# Designing a minibinder for a Yippee domain

The target was a Yippee domain-containing protein from Lamiales.

Target sequence: METTTLVRFDQNEDASFYLCRQCKTHVALQQELLHKIVHNHHGLFNNMVNVALGQNYAVVTDQITATASCINCNSNFGAKFISLKFETPAIKAGRFMIDMTNLLLWKGNRLVYAHTEEPVQNA

Starting binder: SEEEERRERRAEELEEKAIELAERRFGGSPGYRELMEFMHSVADRYPEYPSVRRYIENPDLSEEEEEEIAEELLTDLIVEFLLEQMRKQ

Modelled complex:
């Protein structure tokens, strides 16, 4: 058994979700984004799908993350909080800190870059 | 350069203070005054943050609204600190 079944969201005009910028694998419903940090283009996500976790890292004493990447193409998204010394309303174990420049967003009828919401154009 | 290194060290120290304050705040300890003292102490350094801008531009905020803005700033600074530490490996 080596086939990985990817989660797919319905792509209809009421749907909004994030995709991997590189391979367009679906990665999170829009409502999973809890907090966006505009100046560094990162987002805090409550949950994600189709994400592979790497090895745990101790960032500082008692704060541990794992790298988070696209399960389909291995594009690096950022990190998942594994263990935290303390939690905030937005920063909790199990949540993700994601570089949104590596994501696209489907907004019901169009595809946009996740961090700017500008339309994706043919290259 | 030595000047760039000094600026980075000072920024890192402020972010570490933000982590320490956040730990106490979300553990239920610091009240409004201490939180606002921190907000004022770092506002000049982070004027581009939307939370800081909202604080400066809105003189009639309630105490609760000011605390929510300050907690948003703490969240942003925690993320900056974590990203910086991850870059240092």
């Amino acid at each position: 058994m080596e086939t990985t079944t990817l989660v797919r969201f319905d792509q209809n005009e009421d749907a909004s979700f994030y995709l991997c910028r590189q391979c367009k694998t679906h990665v999170a419903l829009q409502q999973e984004l809890l907090h966006k940090i505009v100046h560094n283009h990162h987002g805090l996500f409550n949950n994600m799908v189709n994400v592979a976790l790497g090895q745990n890292y101790a960032v500082v004493t008692d704060q541990i993350t794992a790298t988070a990447s696209c399960i389909n193409c291995n594009s690096n998204f950022g990190a998942k909080f594994i263990s935290l010394k303390f939690e905030t309303p937005a920063i909790k174990a199990g949540r993700f800190m994601i570089d949104m420049t590596n994501l696209l967003l489907w907004k019901g009828n169009r595809l946009v870059y996740a961090h700017t919401e500008e339309p994706v154009q043919n290259a | 350069s030595e000047e760039e290194e000094r600026r980075e060290r000072r920024a890192e120290e402020l972010e570490e203070k933000a982590i320490e304050l956040a730990e106490r705040r979300f553990g239920g300890s610091p009240g409004y005054r201490e939180l606002m003292e921190f907000m004022h102490s770092v506002a000049d350094r982070y004027p581009e943050y939307p939370s800081v801008r909202r604080y400066i531009e809105n003189p009639d905020l309630s105490e609760e609204e000011e605390e929510e803005i300050a907690e948003e700033l703490l969240t942003d600074l925690i993320v900056e600190f974590l990203l910086e530490q991850m870059r240092k490996q």

Every structure and binding effect described here was computed, not measured.

## The core of helix 4 and its neighbours

The first mutant put threonine in place of the binder's Ile19 and glycine in place of Asp76. The model suggested that this left affinity far lower, so the starting design remained the incumbent, the best so far. Ile19, on helix 1, had rested against target Phe86, while Asp76, on helix 4, had hydrogen-bonded to target His35 and touched Ile37. No reliable pose emerged. Glycine removes the side chain and can destabilize a helix, but either mutation may have contributed.

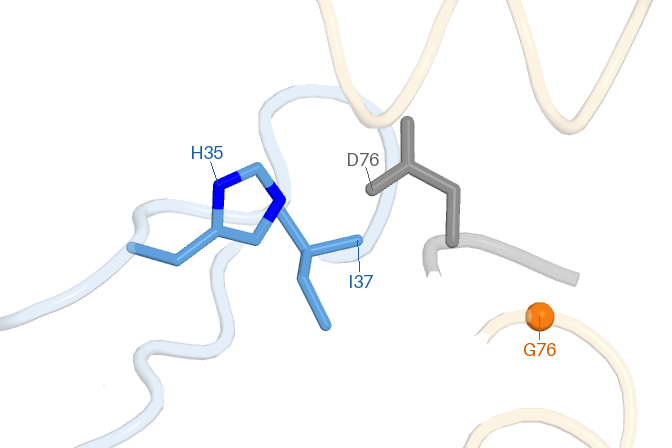
Glycine in place of Asp76 near target His35 and Ile37, with the old side chain gray, the new residue orange and target residues blue. Each close-up shows one of several predicted models, with close polar atoms joined by dashes; the text goes by what most predictions agree on, which may be fewer bonds.

With glutamate in place of Asp76 and methionine in place of Leu83, predicted affinity was level with the incumbent, which stayed. The longer acid still touched target Ile37 but lost the hydrogen bond to His35. Met83 kept leucine's contacts with target His42 and Met97 and added Asn40, so a loss and a gain may have cancelled.

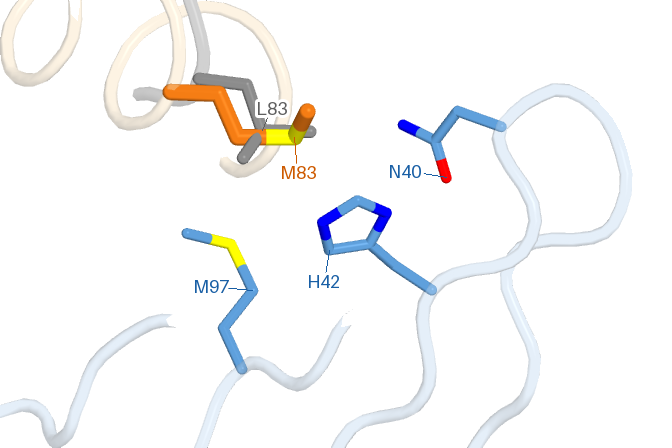
Methionine in place of Leu83, near target Asn40, His42 and Met97.

For glutamate in place of Ile78 and isoleucine in place of Val79, the model expected binding to fall. The pose shifted: position 78 left target Phe86 and Ile91 for Thr88, and position 79 traded target Leu44 for Ile91. A charge probably suited this greasy patch poorly, though the extra bulk at 79 may also have mattered. Neither mutation was kept.

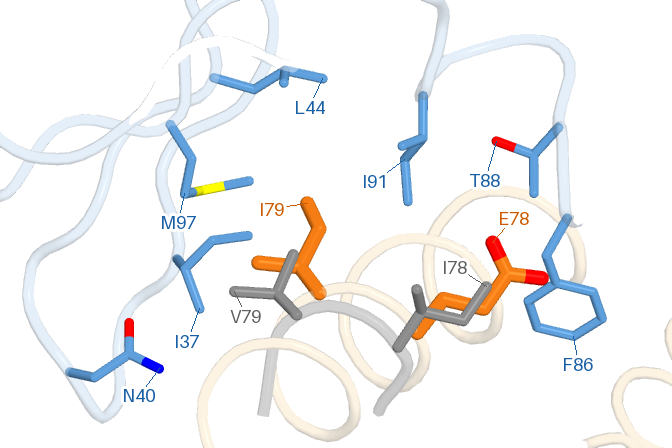
Glutamate in place of Ile78 and isoleucine in place of Val79, near target Ile37, Leu44, Phe86, Thr88 and Ile91.

Carrying tyrosine in place of Phe26 and isoleucine in place of Leu82, the modelled complex appeared more stable, and this mutant became the incumbent. On helix 1, Tyr26 kept the ring's contacts with target Thr88 and Pro89 and added Glu87. On helix 4, position 82 moved from the target's Phe81 to its Val59 and Met97. Either conservative swap could have improved the fit.

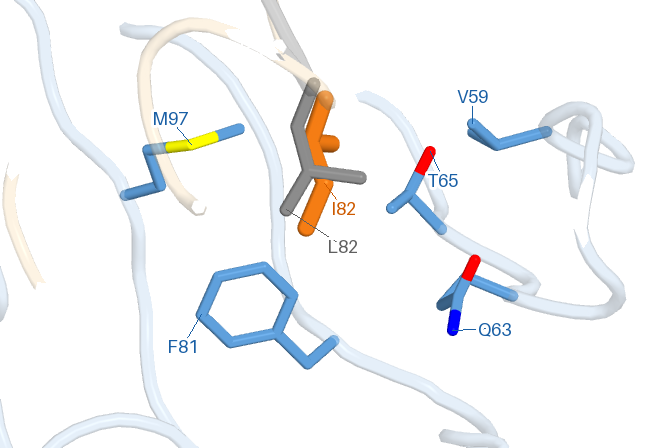
Isoleucine in place of Leu82, near target Val59, Phe81 and Met97.

The binder next received threonine in place of Ile78 and alanine in place of Leu83. Its predicted grip loosened sharply, and the incumbent stood. Thr78 held target Ile91 but lost Phe86, while Ala83 held target Met97 but lost His42. The smaller side chains probably left too much of the target surface uncovered.

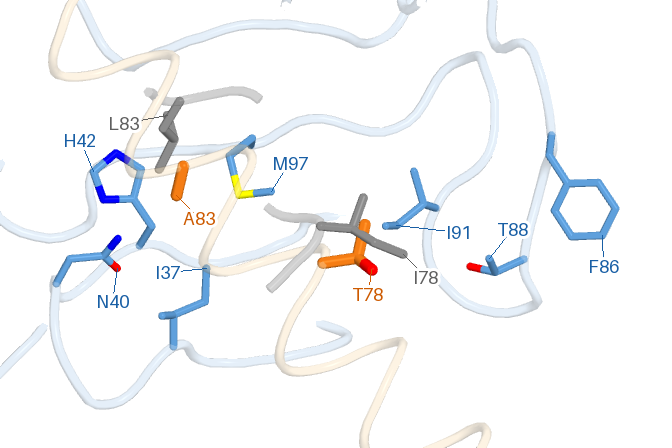
Threonine in place of Ile78 and alanine in place of Leu83, near target His42, Phe86, Ile91 and Met97.

The model suggested that asparagine in place of Thr75 and methionine in place of Asp76 left affinity much lower, and both were dropped. Thr75 had lain against target His35 and Ile91, and Asp76 had hydrogen-bonded to that same histidine. Methionine is a poor substitute for such a polar partner, but the mutant could not be placed confidently, leaving the cause uncertain.

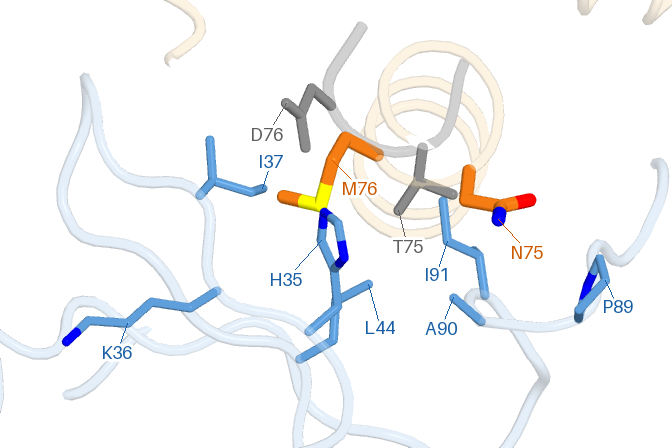
Asparagine in place of Thr75 and methionine in place of Asp76, overlaid on the earlier pose near target His35, Ile37 and Ile91.

## The far end of helix 4

With aspartate in place of Glu80 and glutamate in place of Leu83, the binder showed a predicted gain in affinity, and both were carried forward. Glu80 had hydrogen-bonded to target His39; the shorter Asp80 bonded to both His39 and Asn40. Glu83 exchanged leucine's packing against target His42 and Met97 for a hydrogen bond to His42. Histidine and asparagine can donate hydrogen bonds, which may explain why well-placed acids suited this patch. Elsewhere, the binder's Tyr26 gained a hydrogen bond to the backbone of target Glu87.

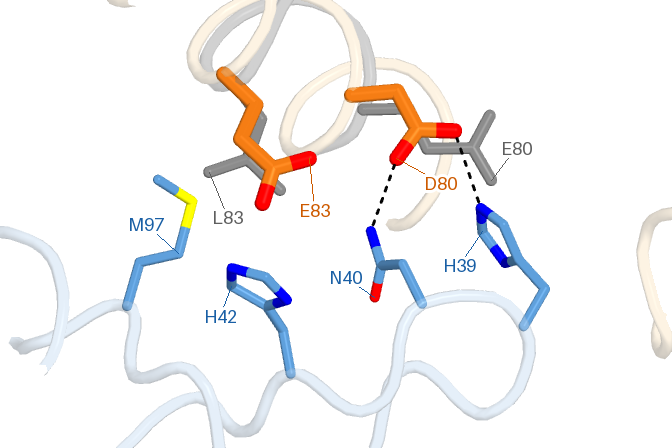
Aspartate in place of Glu80 and glutamate in place of Leu83, near target His39, Asn40, His42 and Met97.

For serine in place of Glu83 and phenylalanine in place of Gln89, the model expected binding to fall steeply, and the incumbent stayed. Glu83 had bonded to target His42, whereas the terminal Gln89 had only grazed target Tyr57, Ala58 and Val59. Serine may have been too short to reach the histidine, but there was no dependable pose in which to check.

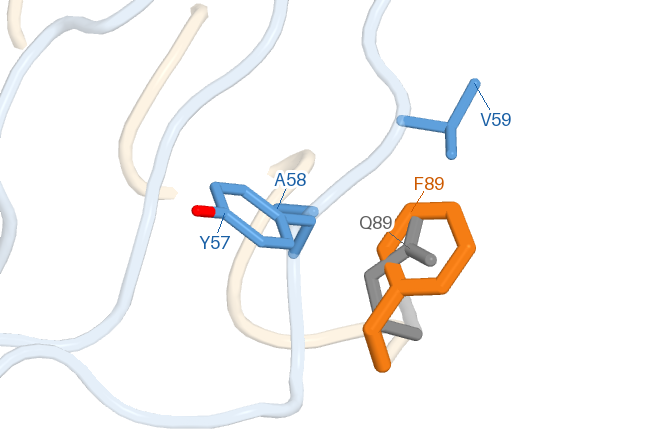
Phenylalanine in place of Gln89, overlaid on the earlier pose near target Tyr57, Ala58 and Val59.

Carrying only leucine in place of Glu83, the modelled complex appeared less stable than the incumbent. Packing against target His42 and Met97 returned, and the hydrogen bond to His42 disappeared. This reversion isolated position 83: with Asp80 present, the polar contact seemed worth more than the nonpolar ones. Glutamate stayed.

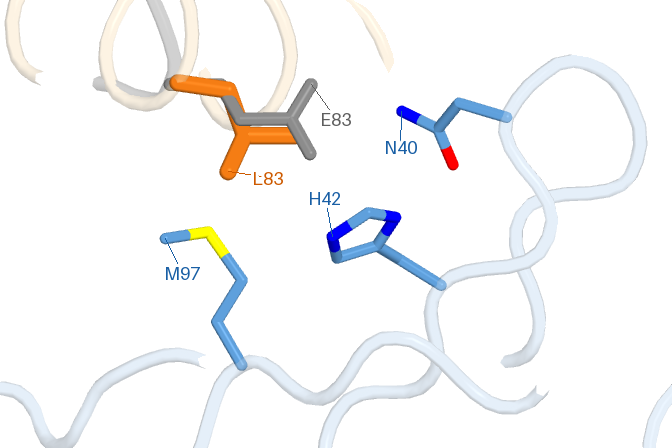
Leucine in place of Glu83, near target Asn40, His42 and Met97.

## Around the target's Phe86 loop and Val60 strand

Helix 1 was altered with leucine in place of Arg25 and phenylalanine in place of Tyr26. The binder's predicted grip weakened greatly, and the pair was discarded. Arg25 had skimmed the target loop from Glu87 to Pro89, while Leu25 made no lasting contact. Phe26 rested on target Thr88 and Pro89 rather than Phe86, and the bond to the Glu87 backbone was gone. The missing hydroxyl was a plausible cause, though it was not tested alone.

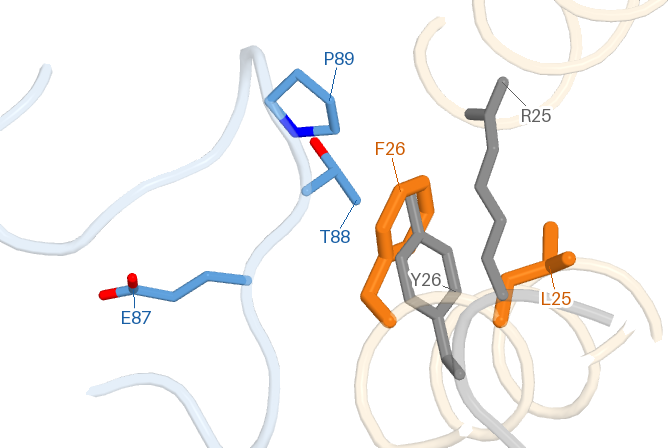
Leucine in place of Arg25 and phenylalanine in place of Tyr26, with the old binder overlaid on the new pose near target Glu87, Thr88 and Pro89.

The model suggested that glutamate in place of Gln85, on helix 4, left affinity far lower. Glutamine had touched target Val60, and glutamate touched both Val59 and Val60. The two side chains have nearly the same shape, so the likely cost was a charge against nonpolar valines. The binder's hydrogen bonds from Tyr26 and Thr75 also vanished. Gln85 was retained.

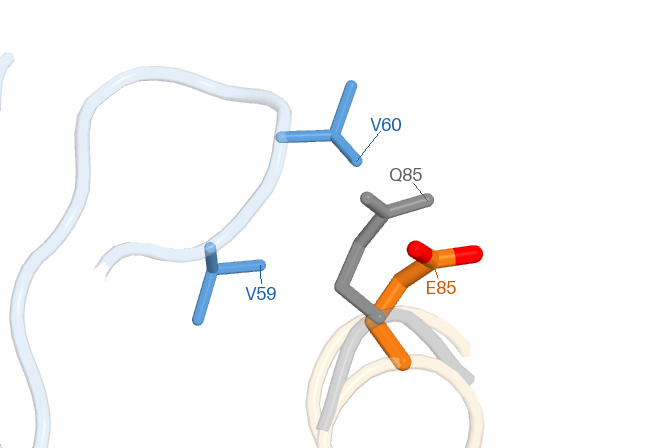
Glutamate in place of Gln85, near target Val59 and Val60.

With leucine in place of Tyr26 and arginine in place of Tyr32, the binder showed a large predicted loss in affinity, and neither was kept. Leu26 still met target Phe86, but its side chain could not bond to the Glu87 backbone. On helix 2, Arg32 lost tyrosine's faint contact with target Phe86. Again a loss accompanied the removal of Tyr26, and again a second mutation clouded the cause.

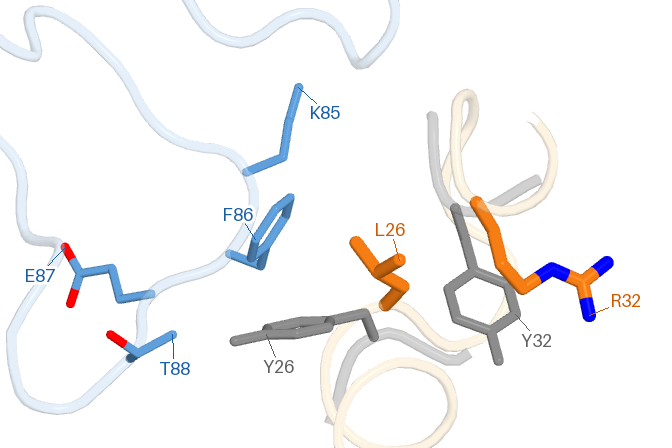
Leucine in place of Tyr26 and arginine in place of Tyr32, near target Lys85, Phe86, Glu87 and Thr88.

## The rim and the scaffold behind it

Carrying alanine in place of Pro50, on helix 3, the modelled complex appeared more stable, and the mutant took over as incumbent. Proline had only brushed target Val38 and His39, whereas alanine settled against Val38. The binder's Met86 also gained contact with target Tyr57. Removing proline's rigid ring may have let this edge seat more snugly.

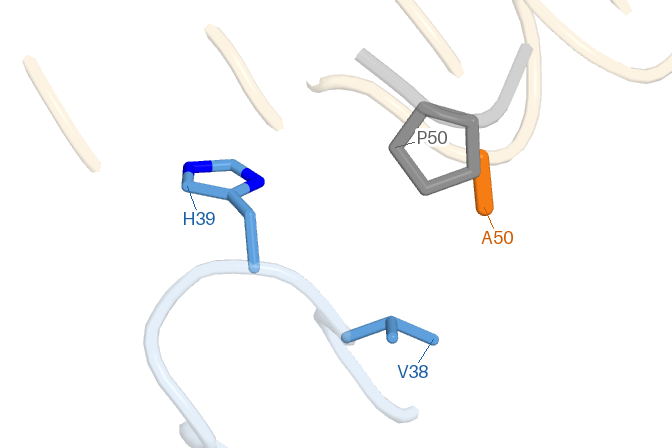
Alanine in place of Pro50, near target Val38 and His39.

Helix 2 then received glutamate in place of Ala43. The predicted grip stayed about as it was, and the incumbent remained. Neither residue made a steady contact with the target, which probably explained why the added charge was tolerated.

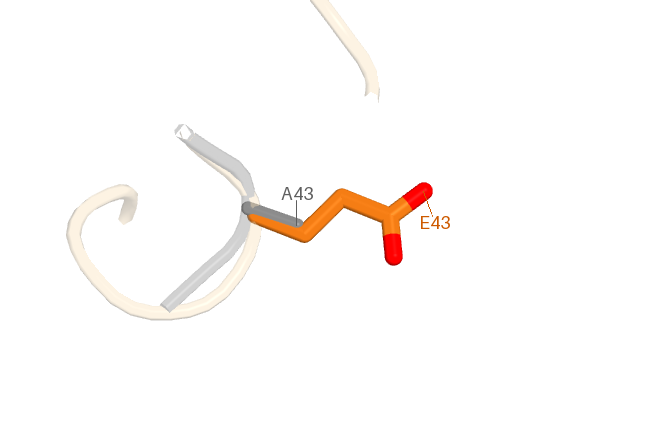
Glutamate in place of Ala43, with no target residue close enough to draw.

For glutamate in place of Tyr49 and tryptophan in place of Gln89, both in binder loops, the model expected binding to fall sharply. Glu49 replaced packing against target His39 with hydrogen bonds to His39 and the Val38 backbone. Trp89 kept glutamine's contact with target Tyr57 and its bond to the Ala58 backbone, and also leaned on Ala58. These local contacts did not explain the loss, and the mutant was set aside.

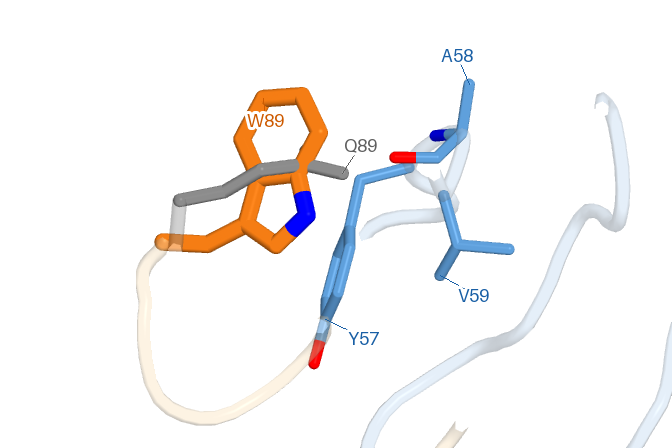
Tryptophan in place of Gln89, near target Tyr57, Ala58 and Val59.

With methionine in place of Lys17, on helix 1, the binder showed a large predicted drop in affinity, so lysine stayed. Neither side chain steadily touched the target, yet the binder's Tyr26 lost its bond to target Glu87, and its Leu35 left target Phe86. The effect was presumably indirect, perhaps through the arrangement of the binder's helices.

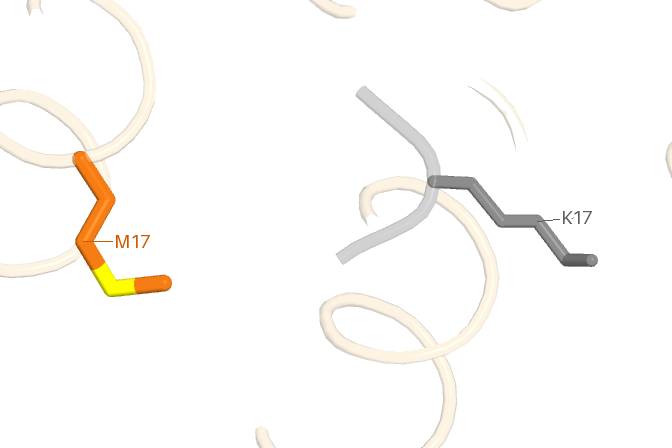
Methionine in place of Lys17, with the old binder overlaid on the new pose and no target residue close enough to draw.

Carrying lysine in place of Gly31 and phenylalanine in place of Glu48, the modelled complex appeared less stable than the incumbent, which stood. Glycine had grazed target Val60 and Phe86, while Lys31 hydrogen-bonded to target Thr61. Position 48, on helix 2, stayed at the fringe of target His39. The binder's Pro30 lost its contact with Thr61, so their shared loop at positions 30 and 31 may have relied on glycine's flexibility, though neither mutation was tested alone.

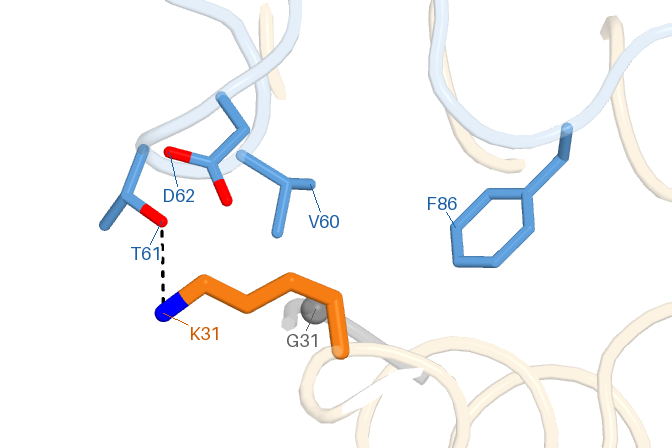
Lysine in place of Gly31, near target Val60, Thr61, Asp62 and Phe86.

The model suggested that leucine in place of Tyr46 left affinity about where it was. This helix 2 position had no consistent target contact before or after, so the ring was apparently dispensable. The incumbent was unchanged.

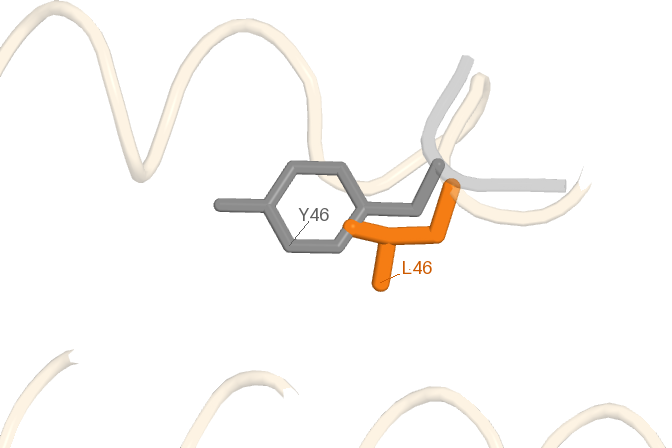
Leucine in place of Tyr46, with no target residue close enough to draw.

With serine in place of Pro30 and glutamate in place of Arg33, predicted affinity roughly matched the incumbent's, and neither was adopted. Ser30 kept the loop's contact with target Thr61 and added a hydrogen bond to target Lys85, while position 33, on helix 2, stayed clear of the target. A bond at the rim competes with water, which may be why no net gain appeared.

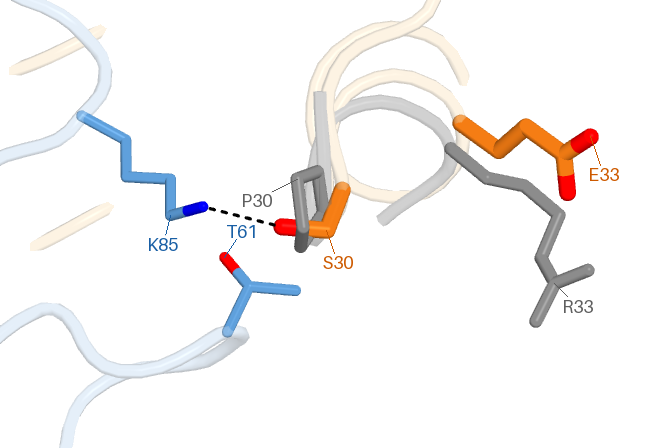
Serine in place of Pro30 and glutamate in place of Arg33, with target Thr61 and Lys85.

## The whole interface

The best design was the incumbent established by alanine in place of Pro50. It also carried tyrosine in place of Phe26, aspartate in place of Glu80, isoleucine in place of Leu82 and glutamate in place of Leu83, and its predicted binding was far better than the starting design's.

Final binder: SEEEERRERRAEELEEKAIELAERRYGGSPGYRELMEFMHSVADRYPEYASVRRYIENPDLSEEEEEEIAEELLTDLIVDFIEEQMRKQ

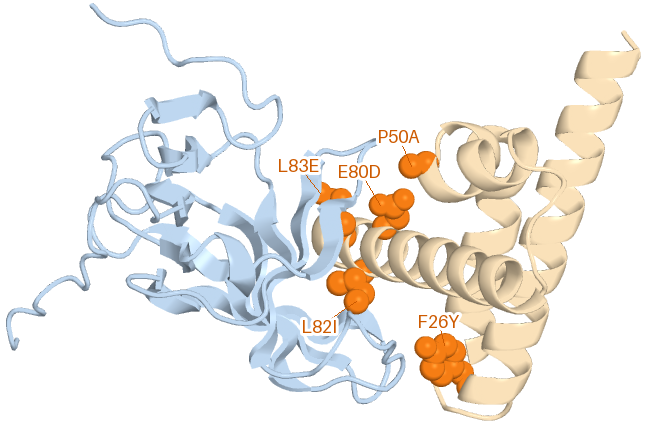
The final complex, with the target pale blue, the binder pale orange and the side chains that differ from the start as orange spheres.

The predictions favored a binder whose helix 4 presented a nonpolar core: Ile78 against target Phe86 and Ile91, Val79 against target Ile37, Leu44, Ile91 and Met97, and Ile82 against target Val59, Phe81 and Met97. Beside that core they favored hydrogen-bonding side chains, with Thr75 meeting target Thr88, Asp76 meeting target His35, Asp80 meeting target His39 and Asn40, and Glu83 meeting target His42. At the edges, they favored a small alanine at 50 against target Val38 and a tyrosine at 26 that could reach the backbone of target Glu87. Of the adopted mutations, only Glu83 and Ala50 were supported by single-mutation comparisons.

The predictions disfavored an acid at binder position 85, beside the target's valines, and methionine at 17, even though that position lay outside the interface. Paired mutants also argued, less directly, against shrinking or charging Ile78, putting glycine or methionine at 76, using a small residue at 83 or giving up Tyr26. Extra hydrogen bonds at the rim did not by themselves signal improvement. The model preferred a well-covered nonpolar patch, flanked by acids long enough and well enough placed to meet the target's histidines.